Designing a minibinder for a histidine kinase from Fusobacterium mortiferum

Target sequence: MLKGSGYMKELLSQVGNFQVFLDILLDVIELEAREEFQKVFSIESIRDLVKRRIRDFKRKFGNEYRWVNVRVLYDESLSTNEVILCFKEINDEKKQQLEHIELLKDSLNTMEKNMESRNIFFSNMSHDMRTPLNGIIGLSELAKSHINNPNEVARYLEKINSSSK

Starting binder: SLLDLSEEEYELEDKALKKLARKLKKAKENGEDSPETIDKIFDEFVRQNPSFANILLFLIRNAENGDATVYFSDSDDEEEEQ

Computed backbone of the complex, before any changes:
Amino acid sequence: MLKGSGYMKELLSQVGNFQVFLDILLDVIELEAREEFQKVFSIESIRDLVKRRIRDFKRKFGNEYRWVNVRVLYDESLSTNEVILCFKEINDEKKQQLEHIELLKDSLNTMEKNMESRNIFFSNMSHDMRTPLNGIIGLSELAKSHINNPNEVARYLEKINSSSK
Amino acid sequence: SLLDLSEEEYELEDKALKKLARKLKKAKENGEDSPETIDKIFDEFVRQNPSFANILLFLIRNAENGDATVYFSDSDDEEEEQ
């Protein structure tokens, strides 16, 4: 490994301004996560006394990114303007756990969408059956009202039979 | 969403970080809060809590004025200066 981490430590130790520090640190955060990182670690957000907050970001190590857990900690032992930021590398086991959780969330969302589609299908099928059922009920009432006319009764019964197909 | 740690893991990390915060407070109260002393406190914290690897710790002491003390752990420092 080259002496790149010693250079980074020296550069960061010379920074007395938090916003400049964030800008330098941002260069090691993956592109897709930079906007969220700036929102979470803005000066305004830190003033709000953030409870334990975990964000999983990829941080550059040489030519590759690795998962880093970022925590913002407040404690009663610190003054209201003091907070500890902790960037902790996630080992491969926890990285796989995080990826597994994301896959489970995607699977659950897909199952929910499939259940919704199935429920819509059954609802449409139930509605599509109501019209012929109402027709059968109406033809049965007509047959009852014409009980003394066998030709009409037979006619209504035949219409019921054809409607049930 | 974020990695969900077990309640036991969160409690252990919180306990360790609260001890770190108390040491930082005592250093401030004693007037011994130079960047070099803060670095030694963070070095001891990492040594006592090896589950924190490749850490960057940042103590912000006046966000409006931008005052900051930064510690960077270099676990691969055999051929690099700390």
């Amino acid at each position: 490994m080259l002496k790149g981490s010693g250079y980074m430590k020296e550069l960061l130790s010379q920074v007395g301004n938090f916003q400049v520090f964030l800008d330098i640190l941002l260069d090691v955060i993956e592109l897709e996560a930079r906007e969220e990182f700036q929102k979470v670690f803005s000066i305004e957000s830190i003033r709000d006394l953030v409870k334990r907050r975990i964000r999983d970001f990829k941080r550059k190590f040489g030519n590759e990114y690795r998962w880093v857990n970022v925590r913002v900690l407040y404690d009663e032992s610190l003054s209201t303007n003091e907070v500890i930021l902790c960037f902790k590398e996630i080992n491969d086991e926890k990285k796989q756990q995080l990826e597994h959780i994301e896959l489970l969330k995607d699977s659950l969302n897909t199952m929910e969408k499939n259940m919704e589609s199935r429920n819509i299908f059954f609802s449409n099928m139930s509605h599509d059956m109501r019209t012929p059922l109402n027709g059968i009920i109406g033809l049965s009432e007509l047959a009852k009202s014409h009980i003394n006319n066998p030709n009409e009764v037979a006619r209504y019964l035949e219409k019921i039979n054809s409607s049930s197909k | 969403s974020l990695l969900d740690l077990s309640e036991e893991e969160y409690e252990l990390e919180d306990k360790a970080l609260k001890k770190l915060a108390r040491k930082l407070k005592k250093a401030k109260e004693n007037g011994e809060d130079s960047p070099e002393t803060i670095d030694k406190i963070f070095d001891e914290f990492v040594r006592q809590n090896p589950s924190f690897a490749n850490i960057l710790l940042f103590l912000i002491r006046n966000a409006e004025n931008g005052d900051a003390t930064v510690y960077f752990s270099d676990s691969d420092d055999e051929e690099e200066e700390q």

All structures and binding effects here are computational predictions, with no experimental measurements behind them.

1. Problem: What do L2V, N54F, A63I and G66Y do when the old binder residues only graze the target, Ala63 near its Ile43 and Gly66 near its Phe18? Solution: Predicted binding hardly changes, so the starting binder remains the parent sequence. Ile63 reaches target Arg47 and Tyr66 meets target Phe18, but the binder shifts and its Leu3 loses contact, perhaps cancelling any benefit.

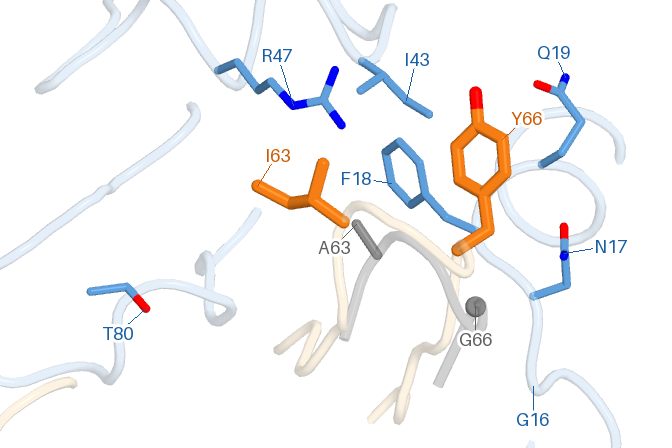
G66Y and A63I near target Phe18, Ile43 and Arg47, with old side chains gray, new ones orange and target residues blue. Dashes in these pictures mark polar contacts in a single prediction; the text follows the consensus of the predictions, so the two can differ.

2. Problem: Binder Leu2 and Glu79 brush target Leu98 and Met1, respectively. What follows from L2V and E79R? Solution: The prediction is essentially level, and neither is kept. Val2 remains marginal and Arg79 finds no steady partner, suggesting that these positions contribute little.

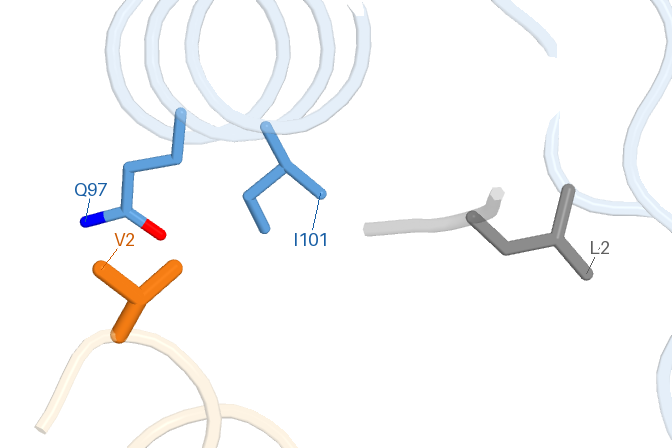
L2V near target Gln97 and Ile101, with the old binder overlaid on the new pose.

3. Problem: Binder Phe72 rests against target Lys9, while binder Asp76 has no lasting contact. How do F72Y and D76Y fare? Solution: They are predicted to be neutral, and the parent sequence stays. Tyr72 makes the same contact, apparently gaining nothing from its hydroxyl, and Tyr76 stays unengaged.

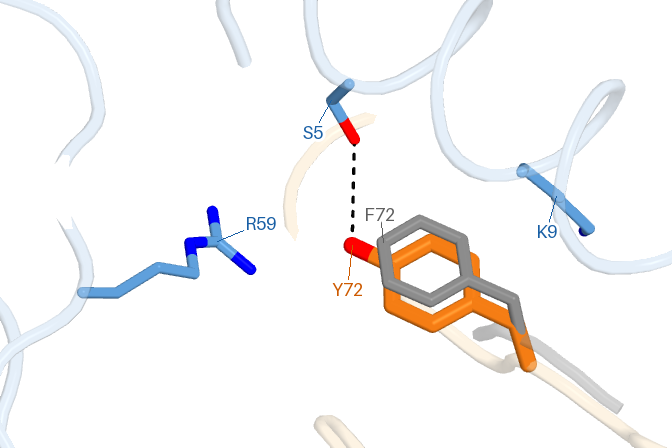
F72Y with target Ser5, Lys9 and Arg59.

4. Problem: Binder Lys18 skims target Asp75, and binder Arg61 forms a salt bridge with target Glu82. What happens with K18V and R61V? Solution: A large predicted gain makes this variant the parent sequence. Val18 settles against target Asp75, while Val61 contacts target Phe18 and takes over the backbone hydrogen bond to target Val83 from binder Ile60. The binder's strand appears to slide by one residue. Valine suits strands and nonpolar surfaces, which may favor this alignment, though the two substitutions are not separated.

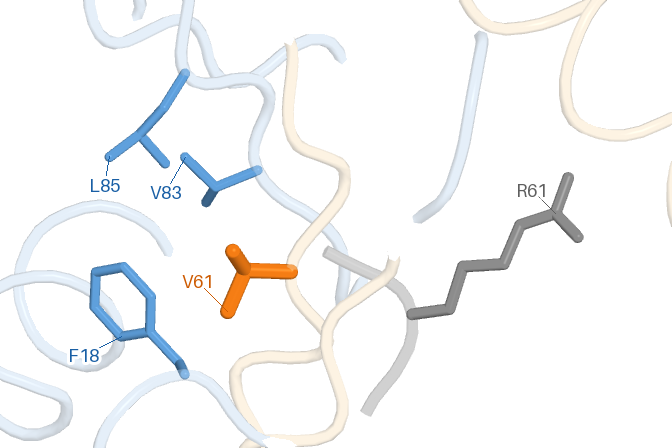
R61V with target Phe18, Val83 and Leu85, the old binder superimposed on the new pose.

5. Problem: Binder Leu59 lies against target Phe18, Phe21 and Phe87, and binder Asp74 pairs with target Lys9. What is the effect of L59V and D74Q? Solution: The result is a predicted gain, and both carry forward. Val59 keeps target Phe21, Phe87 and the backbone bond to Leu85, while Gln74 gives up the salt bridge. Fewer contacts do not explain an improvement, but valine's preference for strands might.

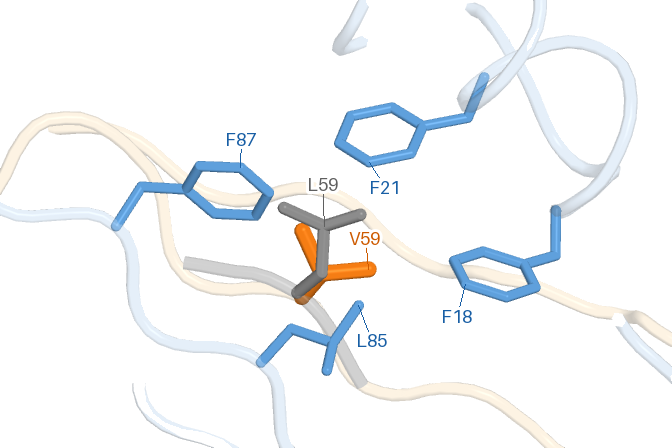
L59V among target Phe18, Phe21, Leu85 and Phe87.

6. Problem: Binder Leu57 touches target Phe21 and Phe87, and binder Phe58 covers target Ile84 and Cys86. How does the strand respond to L57F and F58V? Solution: Modelled binding is about the same, so neither is adopted. Phe57 adds target Leu12, while Val58 retains only Cys86. Packing added on one face of the strand may offset packing removed from the other.

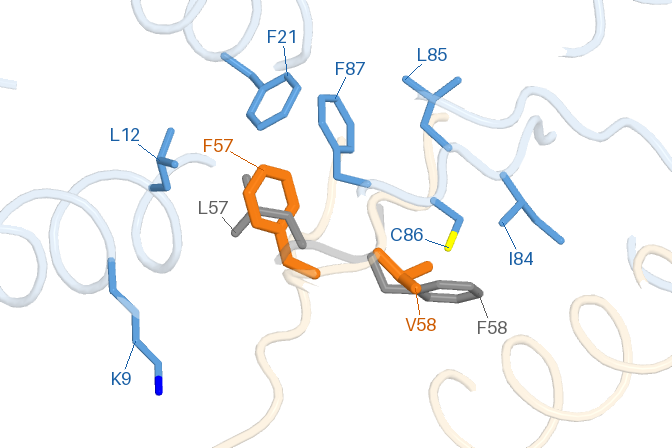
L57F and F58V with target Leu12, Phe21, Ile84, Cys86 and Phe87.

7. Problem: What comes of L56V, I60M, V61I and N62D? Binder Leu56 contacts target Val68 and Phe87 through Glu89, Ile60 meets target Glu82, Val61 meets target Phe18 and Leu85, and Asn62 grazes target Asn81. Solution: This variant brings a predicted loss and is dropped. Val56 keeps only its backbone bond and Ile61 loses target Leu85, while Met60 and Asp62 change little. Thinner packing at both ends of the strand is a plausible cause.

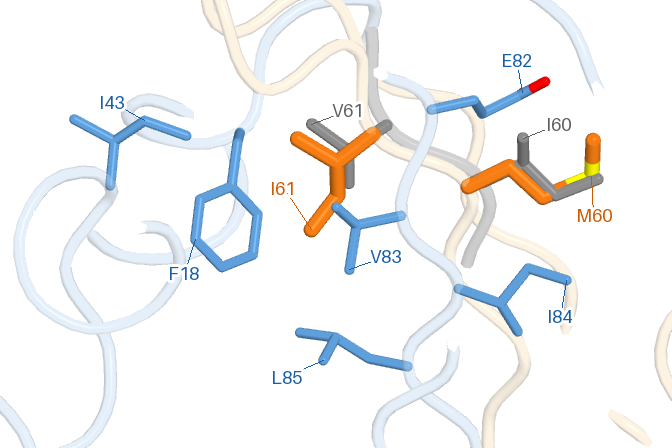
V61I and I60M with target Phe18, Glu82, Val83 and Leu85.

8. Problem: Binder Val59 and Val61 make backbone hydrogen bonds to target Leu85 and Val83 and face the target's phenylalanines. What do V59L and V61P do? Solution: The predicted loss is large, and the parent sequence stands. Both bonds vanish, the binder moves, and the new residues scarcely reach the target. Proline lacks the amide hydrogen used in strand pairing and is the likelier cause, since Leu59 paired normally before.

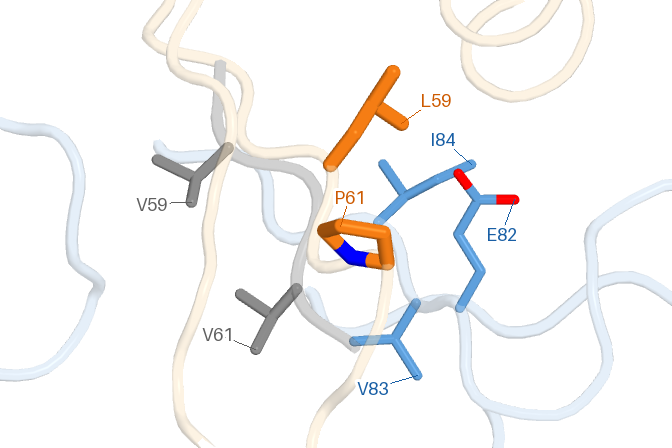
V59L and V61P near target Glu82, Val83 and Ile84, with the old binder laid over the new pose.

9. Problem: Binder Ala68 bonds to the backbone of target Gly16 and touches Phe18, while binder Glu80 hydrogen-bonds to target Ser5. What about A68Y and E80I? Solution: A predicted loss rules this variant out. Tyr68 spreads over target Val15 through Phe18 and onto Phe21 but loses the Gly16 bond, and Ile80 trades its hydrogen bond for contact with target Lys3. The ring may crowd its neighbors, as binder Leu57 and Val70 each lose a contact.

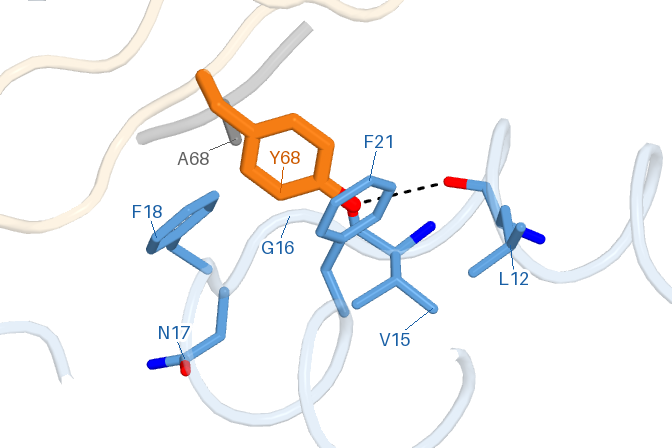
A68Y with target Leu12, Val15, Gly16, Phe18 and Phe21.

10. Problem: What results from E7K, L56E, L57V and A63R? Binder Glu7 pairs with target Arg53 and Arg55, Leu56 and Leu57 both touch target Phe87, and Ala63 sits against target Arg47. Solution: All four enter the parent sequence on a predicted gain. Arg63 hydrogen-bonds to the backbone of target Ile46, Arg47 and Leu49 and reaches Tyr74. Glu56 forms a salt bridge with target Arg59, and Val57 preserves the earlier contacts. These new polar links probably outweigh placing Lys7 near the like-charged target Lys51.

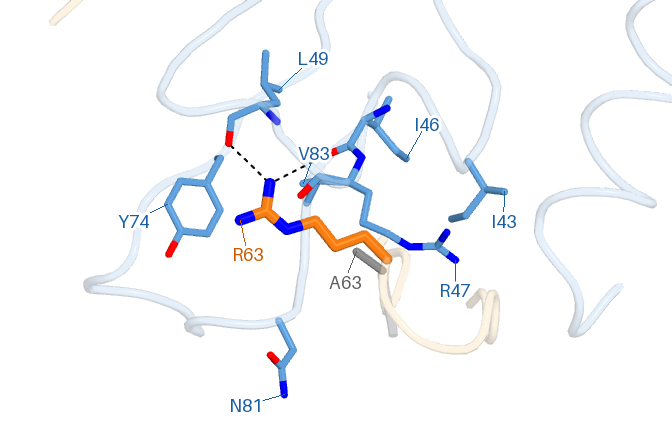
A63R with target Ile46, Arg47, Leu49, Tyr74 and Asn81.

11. Problem: Binder Arg63 bonds to the target backbone around Arg47, and binder Val70 touches target Phe21. How do R63V and V70I compare? Solution: The pair gives a predicted loss and is set aside. Ile70 adds target Val15. Val63 still lies against target Ile46 and Arg47, but its side chain cannot donate hydrogen bonds, which likely accounts for the decline.

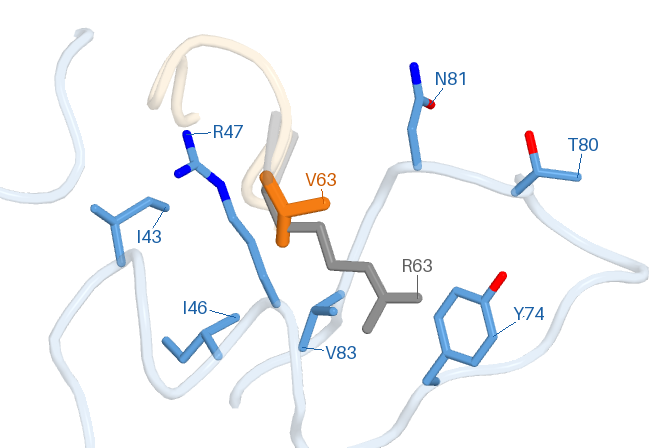
R63V with target Ile46, Arg47, Asn81 and Val83.

12. Problem: Binder Glu13 forms a salt bridge with target Arg71, and binder Phe58 rests on target Ile84 and Cys86. Where do E13I and F58R lead? Solution: They produce a large predicted loss and are discarded. The binder cannot be placed reliably, so its new contacts are unknown. Removing a charge pair or putting a charge on a nonpolar patch could each be responsible.

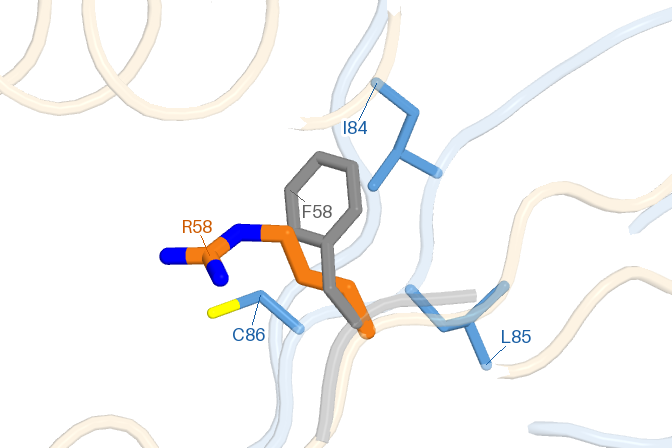
F58R with target Ile84, Leu85 and Cys86.

13. Problem: Binder Val46 makes no stable target contact, while binder Ala68 lies along target Gly16, Asn17 and Phe18. What changes with V46I and A68V? Solution: Predicted binding holds steady, as does the parent sequence. Ile46 remains uninvolved, and Val68 adds target Val15. Unlike tyrosine, valine keeps the Gly16 backbone bond, suggesting room for modest growth here.

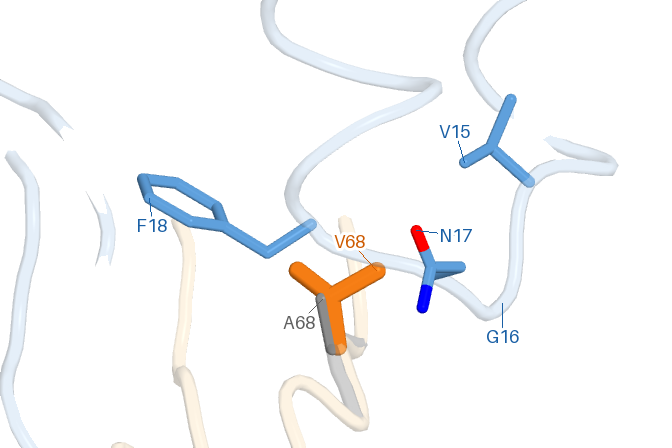
A68V beside target Val15, Gly16, Asn17 and Phe18.

14. Problem: How do P35E and V57I perform, given that binder Pro35 has no steady partner and binder Val57 contacts target Phe21 and Phe87? Solution: No real difference is predicted, and neither is retained. Glu35 only brushes target Lys9, and Ile57 reproduces valine's contacts. Position 57 seems to accept several hydrophobic shapes.

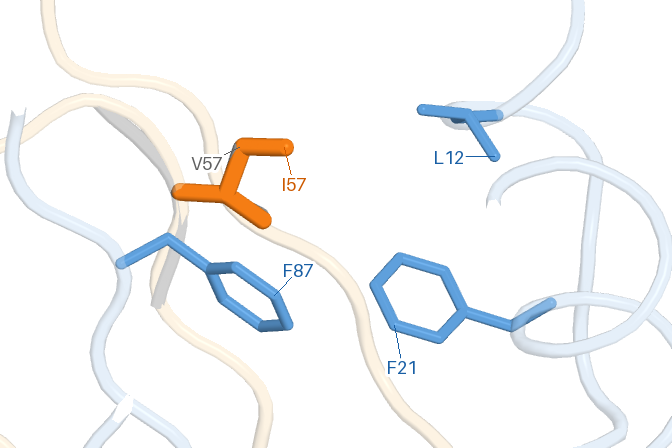
V57I with target Leu12, Phe21 and Phe87.

15. Problem: What do E11Y, I55V, R63I and F72V bring? Binder Glu11 pairs with target Lys51 and Arg52, Ile55 touches target Cys86, Arg63 bonds to the backbone around target Arg47, and Phe72 meets target Lys9, Leu12 and Ser13. Solution: A predicted loss leaves the parent sequence in place. Val55 and Val72 keep their partners, but Tyr11 loses both salt bridges and Ile63 lacks arginine's side-chain hydrogen bonds. Binder Asp14 also releases target Arg52, so missing polar links are the likely explanation.

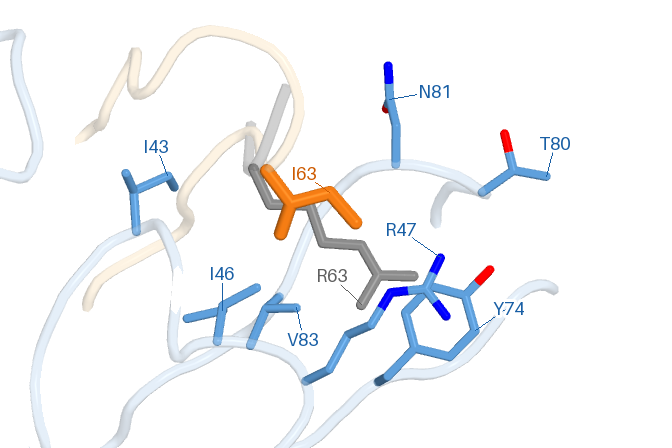
R63I with target Ile46, Arg47, Asn81 and Val83.

16. Problem: Binder Leu5 has no consistent target contact, and binder Val70 rests on target Phe21. What is the outcome of L5K and V70I? Solution: This variant ties in the predictions and is not carried forward. Lys5 approaches the like-charged target Arg71 and Lys88, and Ile70 again reaches target Val15. Isoleucine seems tolerated, which further implicates R63V in variant 11.

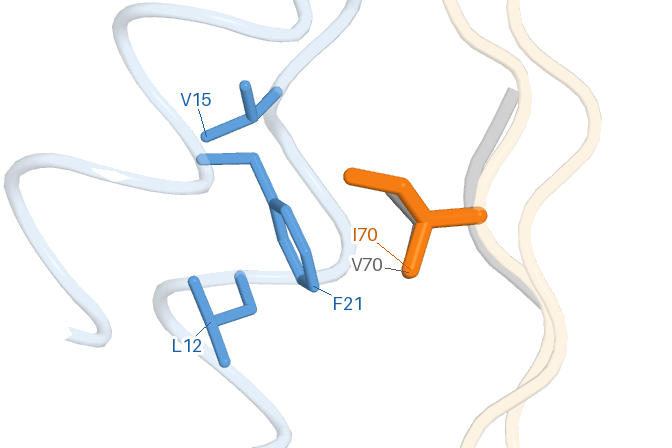
V70I with target Leu12, Val15 and Phe21.

17. Problem: Binder Val18 touches target Asp75, and binder Phe58 covers target Ile84 and Cys86. What do V18A and F58M do? Solution: Computed binding barely moves, so the parent sequence is unchanged. Ala18 keeps its contact, while Met58 only skims the target. New salt bridges from binder Lys15 to target Asp75 and Glu76 may compensate.

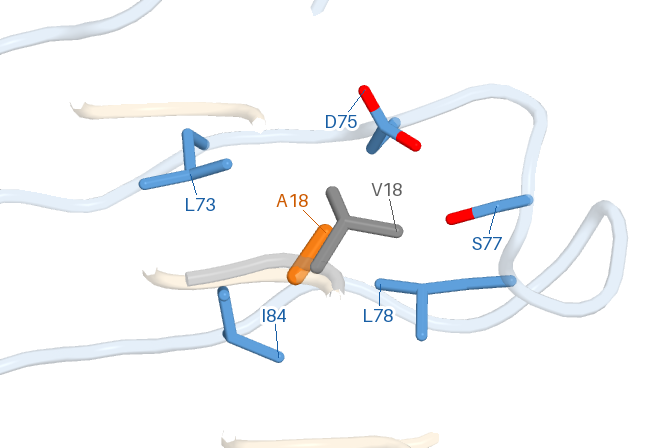
V18A with target Leu73, Asp75, Ser77 and Leu78.

18. Problem: Binder Glu13, Lys25 and Glu56 form salt bridges with target Arg71, Glu82 and Arg59, respectively, and binder Phe52 contacts target Cys86 and Lys88. What follows from E13W, K25Y, F52Y and E56M? Solution: Together they yield a predicted loss and are not kept. Trp13 and Met56 still touch their arginines, while Tyr25 and Tyr52 barely reach the target. All three salt bridges disappear, and nonpolar contact apparently fails to replace them.

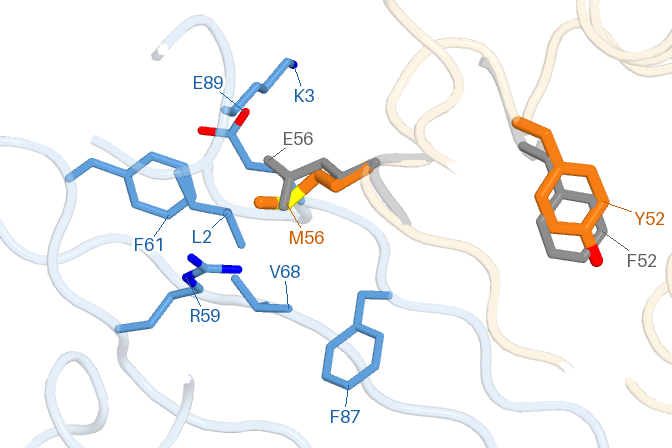
E56M and F52Y with target Arg59, Phe87 and Glu89.

The best design overall is variant 10, a large predicted gain over the start. It carries E7K, K18V, L56E, L57V, L59V, R61V, A63R and D74Q.

Final binder: SLLDLSKEEYELEDKALVKLARKLKKAKENGEDSPETIDKIFDEFVRQNPSFANIEVFVIVNRENGDATVYFSQSDDEEEEQ

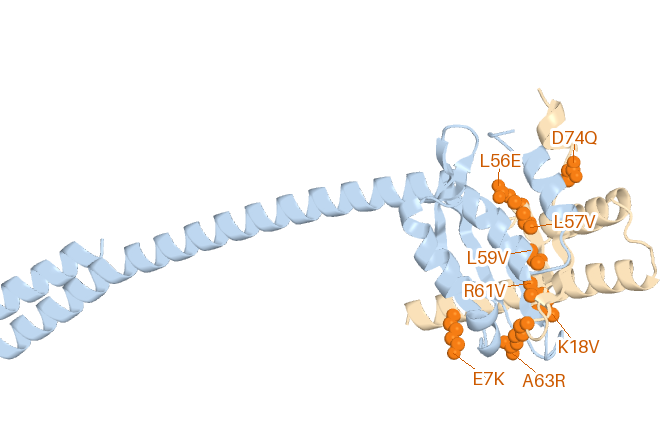
The final complex, with the target pale blue, the binder pale orange and side chains that differ from the start as orange spheres.

The predictions favor a binder strand that pairs with target Val83, Leu85 and Phe87. Binder positions 57, 59 and 61 suit compact hydrophobic side chains facing target Phe18, Phe21 and Phe87. Valine serves at all three, with the most latitude at 57. On the opposite face, position 58 tolerates several nonpolar residues near target Ile84 and Cys86.

Around this core, the models prefer arginine at binder position 63, bonding to the backbone around target Arg47, and a small residue at 68 beside target Gly16. They also favor complementary charges: binder Glu11, Glu13 and Asp14 against the target's Lys51, Arg52 and Arg71, binder Glu56 against target Arg59, and binder Lys25 against target Glu82.

Because substitutions come in groups, individual effects remain inferences. With that caution, the predictions argue against proline in the pairing strand, a bulky ring at 68, a positive charge at 58, and trading Arg63 or these salt bridges for hydrophobic contact.